The target was a Rieske 2Fe-2S domain-containing protein from a Deltaproteobacteria bacterium: MRKKSPQQRVKSEDIPEGGMTTTKAGTREILLARVDGKIYAIDNACGHSGYPLHKGTLDGYVVTCGWHDARFDVRSGAVLSPGRDLKPIKRFRVVDADDGTIKIGEEK

The starting binder was a 125-residue nanobody: QVQLVESGGGLVQAGGSLRLACIASGRNTDFDAMAWFRQAPGKEREFVAAILLDLDITYYGESVKGRFTISRDNAKNTVYLQMNRLKPEDTAVYFCAAVDILSGSVLEAKYYDFWGQGTQVTVSS

Computed backbone of the complex, before any changes:
């Protein structure tokens, strides 16, 4: 008997423009952000510290980590902060389900 | 083994436009990112624009945002920089850069492994 990967399902309508929330897929916490109408998904852990990114701020596509002010592009996981030894954050596919919730697809 | 060759530089009056091209050739041109940097005499190299080639996501330095556009061809081995509304402050040598696997900030020159020789852009007042 195959068990589906557990994911906390989040309604797309519950994420306003410029808003952030999180969901869990298995043991992984994932940041969800809406930018220009589209929802993006990246790992919620900031760089070396693992600080939860959703506790920071989102301005356009740029999430700023509350711990060390590191900046990332939520669309790609790209690092936008010069002078820091940070790696790009894993991004995930976002799939709208028939019931209005969000599924998290394959990571990149 | 990888070569980046810039073209399209030259002399232009303030308010004018130029289009730079950077052609990548060699064994492996499957890059995560390509970028433009510039350097004026006596100044540090400055980030201008970058593109993540798989995602077509672009980034711009604050001084060029809204005036410059980075783009690429379908083969992802050529990038362009369309420079509009040029100012004398845009005068610099423009360098194309690329990296196989981006391991740090897209905005920082040290994370780009391949560099062209540069092309001069001069904007007269």

The site ran from the target's Asp73, on a strand, through loop residues from Arg75 to Arg91. The nanobody met it with Leu55, Ile57 and Tyr59 in CDR2, and with Ser105 through Glu108 in CDR3. Numbering is sequential along each chain, not by an antibody scheme.

All structures and binding changes here were computed, not measured in the lab. Each candidate was made from the best design so far, the parent, and compared with it.

The first candidate was E108Y. The binder's Glu108 lay against the target's Pro82 and hydrogen-bonded to the backbone of Gly83. The mutation was predicted to weaken affinity. No reliable binding pose emerged, but a bulky ring may have been a poor fit beside this loop.

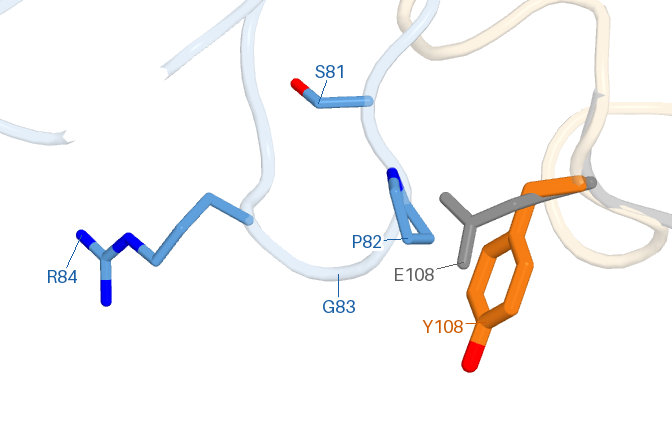
E108Y near the target's Pro82 and Gly83, with the old side chain in gray, the new one in orange and target residues in blue. Each close-up shows one of several predicted models, with close polar atoms joined by dashes; the text counts only contacts that most of the models share.

Next came L55I, V106A and Y111L together. Leu55 rested on the target's Ser76 and Arg91, Val106 made a backbone-to-backbone hydrogen bond with its Val79, and Tyr111 grazed its Arg84 and Asp85. The change hurt predicted binding badly. The binder could not be placed with confidence, and no single mutation could be blamed.

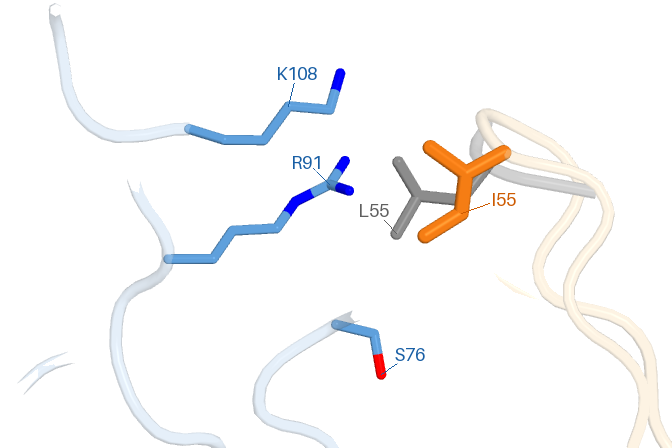
L55I beside the target's Ser76 and Arg91.

Another candidate combined Y59D, L107G and E108Q. Tyr59 hydrogen-bonded to the target's Asp73 and Ser76 and lay against Asp73 and Leu80. Leu107 also touched that Leu80, and Glu108 held Pro82 and Gly83. This binder was expected to engage far less tightly than the parent. Its pose was uncertain; plausibly it suffered from putting an acid near Asp73 while stripping hydrophobic cover from Leu80.

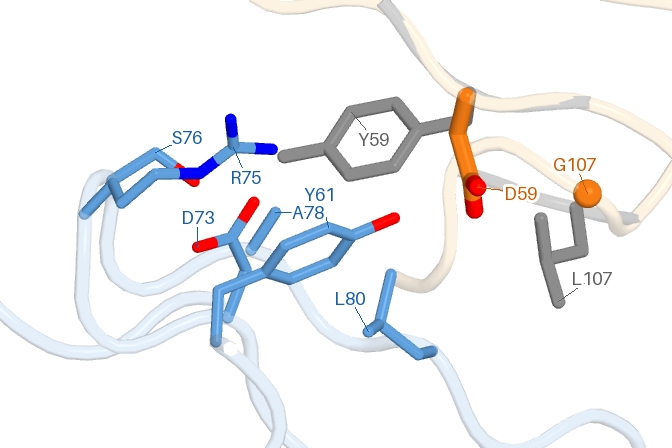
Y59D and L107G laid onto the parent's pose, near the target's Asp73, Ser76 and Leu80.

Y59F kept the ring and removed only the hydroxyl that bonded to the target's Asp73 and Ser76. Versus the parent, it was predicted to bind worse. No dependable pose resulted, suggesting that the hydrogen bonds mattered and the ring alone was not enough.

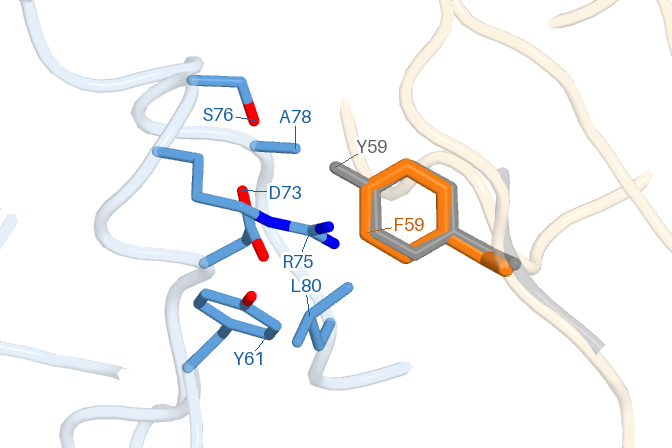
Y59F among the target's Asp73, Ser76 and Leu80.

E108Q, by itself, swapped the acid beside the target's Pro82 and Gly83 for an amide. The prediction amounted to a neutral change. Gln108 still leaned on Pro82 but lost the bond to Gly83. Read alongside E108Y, this suggested that side-chain shape mattered more here than the charge or that bond.

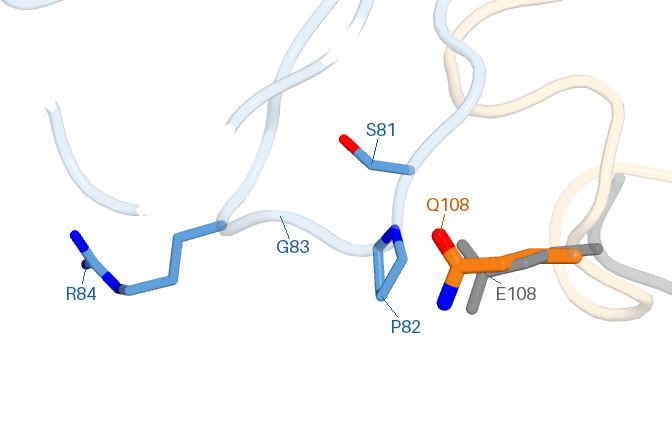
E108Q next to the target's Pro82 and Gly83.

L52M, S105Y and L107I were tried as a set. Leu52 brushed the target's Ser76 and Ala78, Ser105 sat against Val79 and hydrogen-bonded to its backbone, and Leu107 met Leu80. The computed call on binding was strongly unfavorable. There was no trustworthy pose. Tyrosine may have crowded the space serine occupied, though the mutations could not be separated.

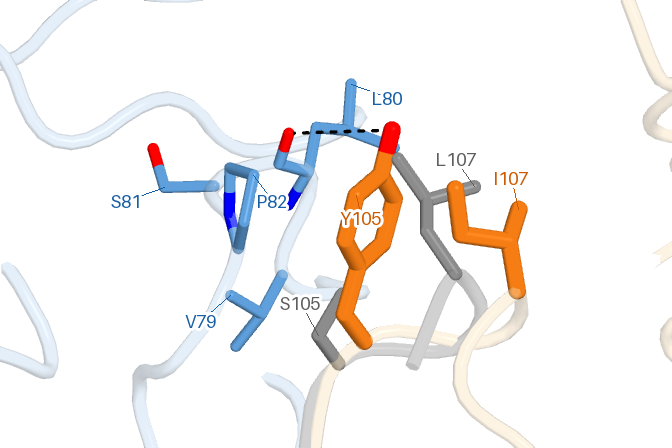
S105Y and L107I along the target's Val79 to Pro82.

The next set was L52I, T58P and L107R. Leu52 only skimmed the target's Ser76 and Ala78, as Thr58 did its Tyr61 and Arg75, while Leu107 pressed on Leu80. Predicted affinity weakened sharply. The binder found no clear pose. Proline could have distorted CDR2, or arginine could have been a poor partner for the hydrophobic Leu80.

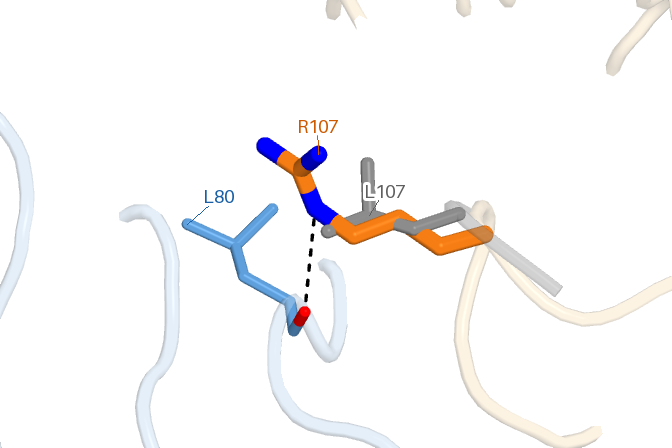
L107R beside the target's Leu80.

L55R put a positive charge where leucine had rested on the target's Ser76 and Arg91. The change was neutral for predicted binding. Arg55 hydrogen-bonded to the backbone of the target's Arg75 and formed a salt bridge with the target's Glu107, while the binder's Asp54 paired with Arg91. But Arg55 also lay against the like-charged Arg91, and repulsion may have canceled the gains.

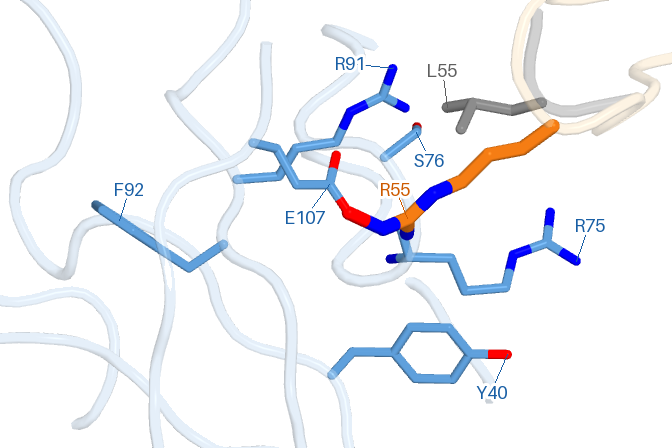
L55R among the target's Arg75, Arg91 and Glu107.

T58E, Y59V and L107Y altered a light contact with the target's Tyr61 and Arg75, the hydrogen bonds to Asp73 and Ser76, and the packing around Leu80. This binder was modeled as engaging much less tightly than the parent. Its placement was unreliable. Valine could not have made tyrosine's side-chain hydrogen bonds, though the other mutations may also have contributed.

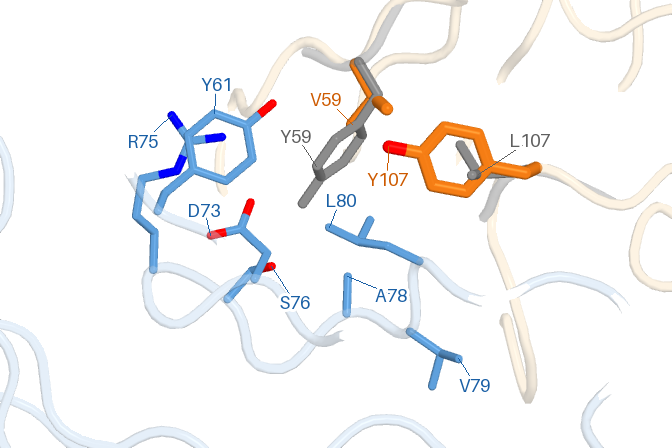
Y59V and L107Y laid onto the parent's pose, near the target's Asp73, Ser76 and Leu80.

Y59P replaced the same tyrosine, partner to the target's Asp73, Ser76 and Leu80, with no accompanying mutation. It was predicted to bind far worse than the parent. No convincing pose was found. Proline lacks both the hydroxyl and the aromatic ring, and it constrains the backbone, which may be why it fared worse than phenylalanine.

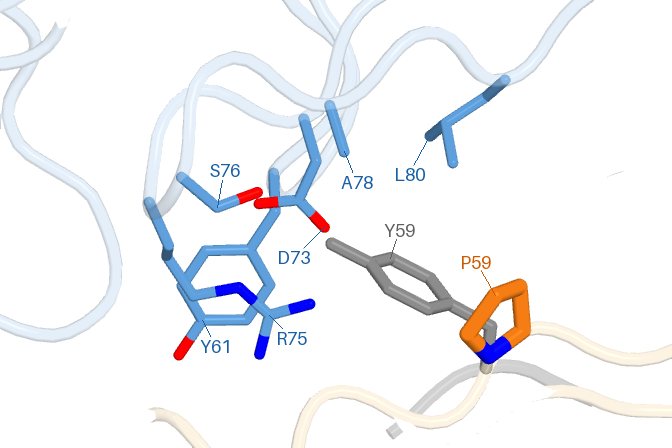
Y59P near the target's Asp73, Ser76 and Leu80.

S103R changed a CDR3 serine that only grazed the target's Leu86, Lys87 and Pro88. The prediction was a large improvement, and this candidate became the parent. Arg103 touched the same residues just as lightly, so the contacts did not explain the gain.

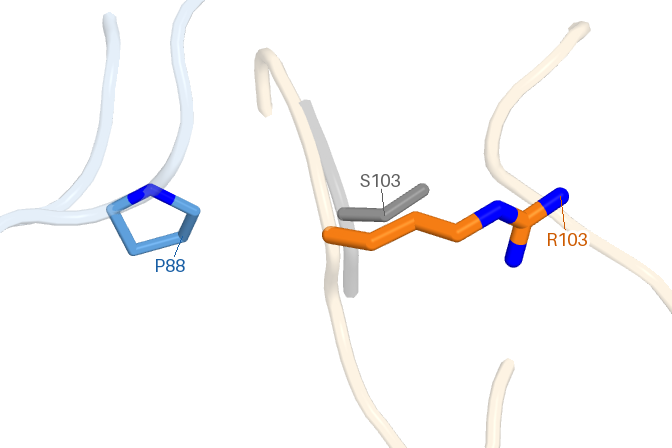
S103R near the target's Pro88.

On this new parent, L55M offered the target's Ser76 and Arg91 a more flexible side chain than leucine. The computed verdict on binding was unfavorable. Met55 kept both contacts and added Arg75, and the binder's Asp54 formed a salt bridge with Arg91. The contacts left the loss unexplained, a reminder that touching more residues need not mean a better fit.

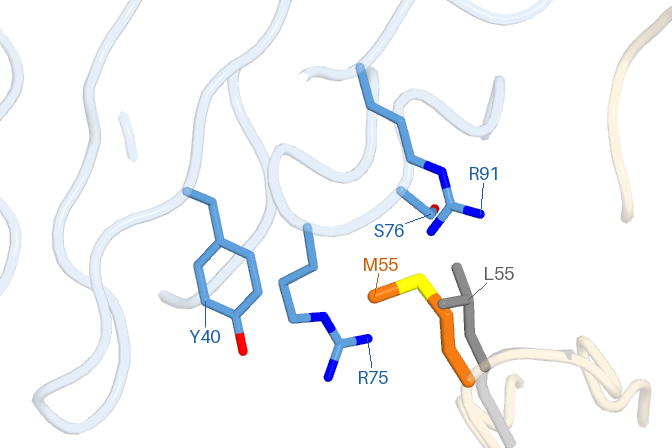
L55M beside the target's Arg75, Ser76 and Arg91.

I57L moved the branch point of the side chain resting on the target's Arg75. It left predicted affinity about as it was. Leu57 made the same contact, and the salt bridge from the binder's Asp54 to Arg91 appeared again without evident benefit. Either hydrophobic shape seemed to serve, and the parent kept isoleucine.

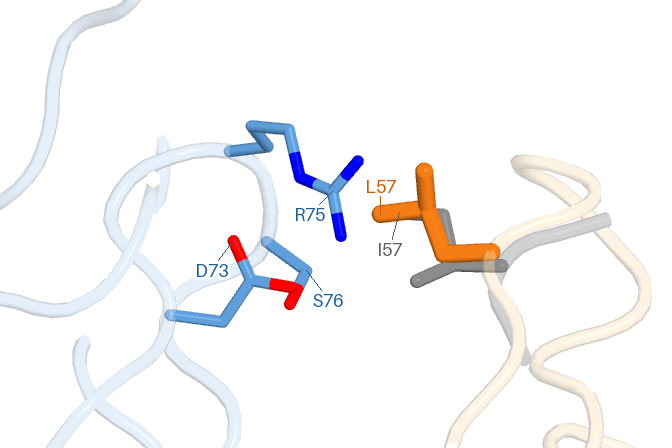
I57L against the target's Arg75.

D32S removed an acid from CDR1, at a position with no consistent target contact. The change helped predicted binding and was carried forward. Ser32 made no stable contact either, but the binder's Ser105 gained a hydrogen bond to the backbone of the target's Ser81. The effect was probably indirect, perhaps through how CDR3 sat.

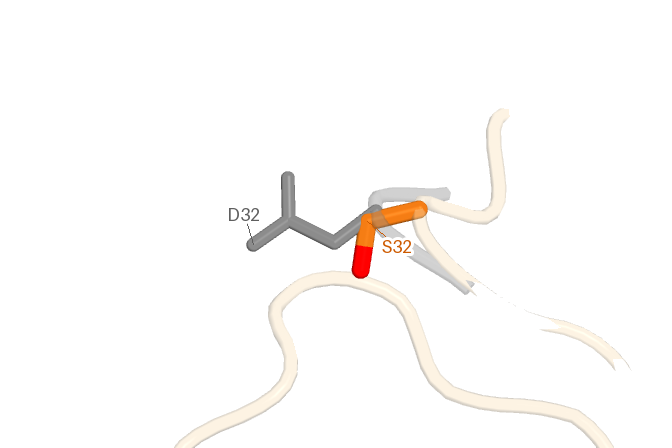
D32S, with no target residue close enough to be drawn.

D100R, I101G and L107V arrived together in CDR3. Asp100 and Ile101 had no lasting target contacts, while Leu107 now lay on the target's Leu80 and Ser81. This binder was expected to engage more tightly than the parent, and it took over that role. Arg100 and Gly101 made no steady contacts, and Val107 nestled against Leu80 and Pro82. A compact valine may have suited that spot, but the credit belonged to the set.

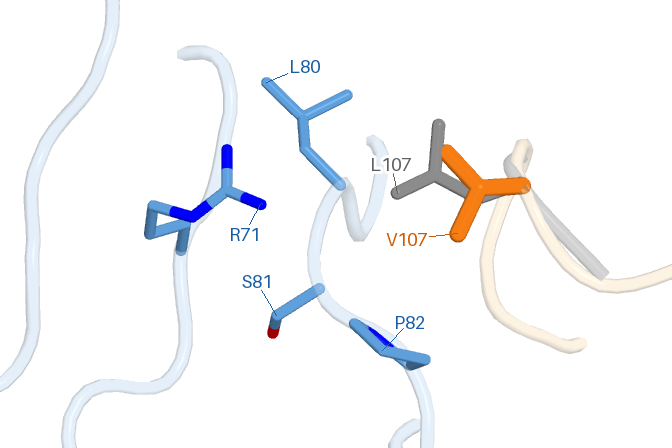
L107V near the target's Leu80, Ser81 and Pro82.

S105K replaced the serine that touched the target's Val79 and hydrogen-bonded to the backbones of Val79 and Ser81. Versus the parent, predicted binding was far worse. The pose became uncertain, as it had in the set containing S105Y. A short hydroxyl can tuck against a backbone in a way that a long lysine probably could not.

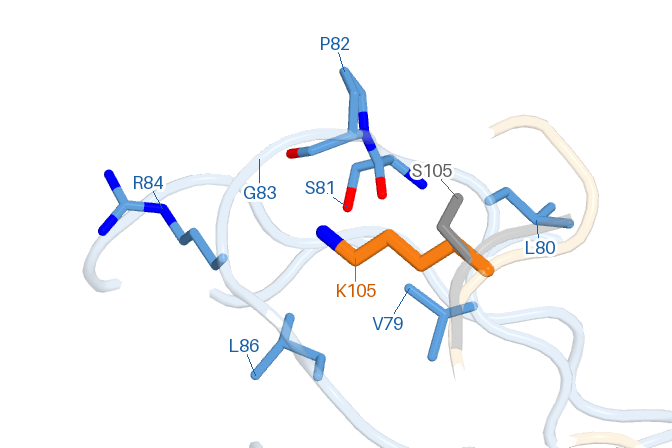
S105K laid onto the parent's pose, near the target's Val79 and Ser81.

L102E introduced an acid where leucine had brushed the target's Pro88. The prediction was a major setback. Glu102 only skimmed the target's Lys87 and Pro88, forming no salt bridge. The binder's Val107 picked up a contact with Ser81, but Ser105 lost its bond to the Val79 backbone. Leucine may have helped hold CDR3 in shape.

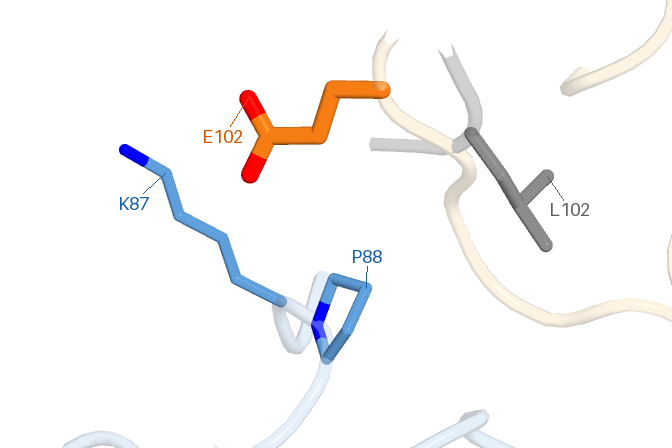
L102E near the target's Lys87 and Pro88.

V107F enlarged the side chain lying on the target's Leu80 and Pro82. The computed call on binding was strongly unfavorable. Phe107 kept Leu80 but lost Pro82, and the binder's Ser105 lost its bonds to both Val79 and Ser81. The ring likely pushed CDR3 out of position.

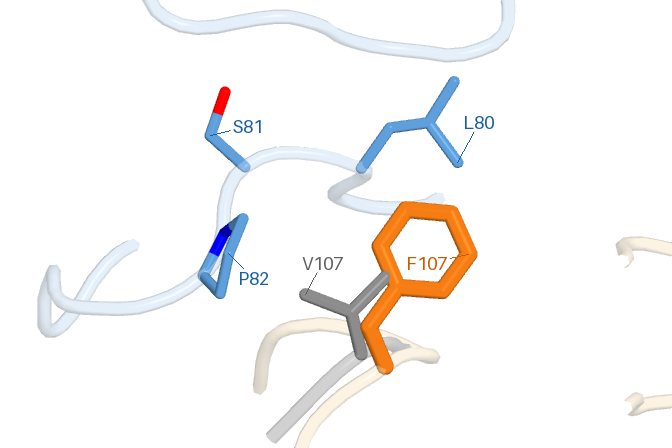
V107F beside the target's Leu80 and Pro82.

L52Y put a ring where leucine had lightly touched the target's Ser76 and Ala78. It was predicted to weaken affinity. Tyr52 pressed more fully on both residues, but the binder's Val107 lost its contact with Leu80. Filling one gap may have shifted a more valuable contact.

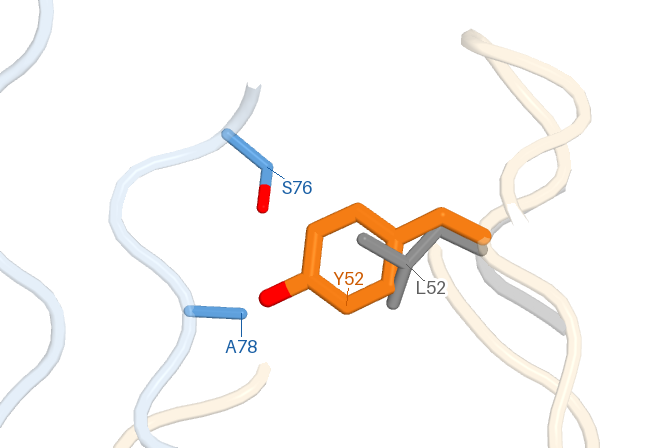
L52Y against the target's Ser76 and Ala78.

The best design overall carried D32S, D100R, I101G, S103R and L107V, and was predicted with a confident interface to bind far better than the start: QVQLVESGGGLVQAGGSLRLACIASGRNTDFSAMAWFRQAPGKEREFVAAILLDLDITYYGESVKGRFTISRDNAKNTVYLQMNRLKPEDTAVYFCAAVRGLRGSVVEAKYYDFWGQGTQVTVSS

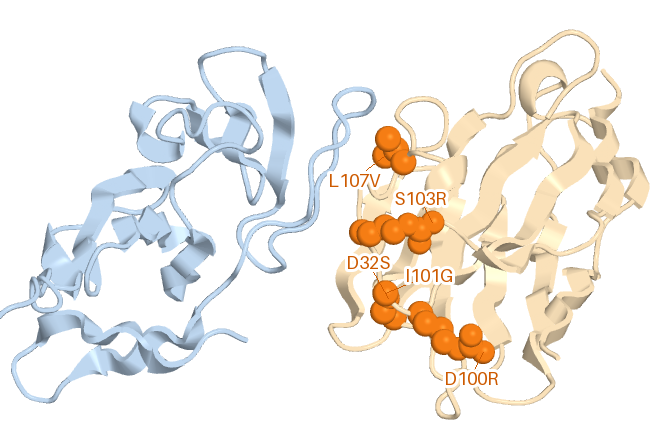
The final complex, with the target in pale blue, the binder in pale orange and side chains that differ from the start as orange spheres.

In CDR2, the predictions favored tyrosine at 59, its hydroxyl bonded to the target's Asp73 and Ser76 and its ring against Leu80. They favored leucine or arginine over methionine at 55, beside Arg91, and accepted isoleucine or leucine at 57, on Arg75.

In CDR3, they favored a close fit along the target's Val79 to Gly83. That meant a small serine at 105 bonding to the target backbone, Val106 pairing backbones with Val79, a modest aliphatic residue at 107 on Leu80, and glutamate or glutamine at 108 on Pro82. In the final model, the binder's Lys110 also formed a salt bridge with the target's Asp85, and Tyr111 hydrogen-bonded to it.

The predictions argued against aromatic rings at 52, 107 and 108, a long side chain at 105, an acid at 102, and any loss of Tyr59. At the edge of the interface and beyond it, they favored arginine at 103 and serine at 32, positions that a search confined to the closest contacts would have missed.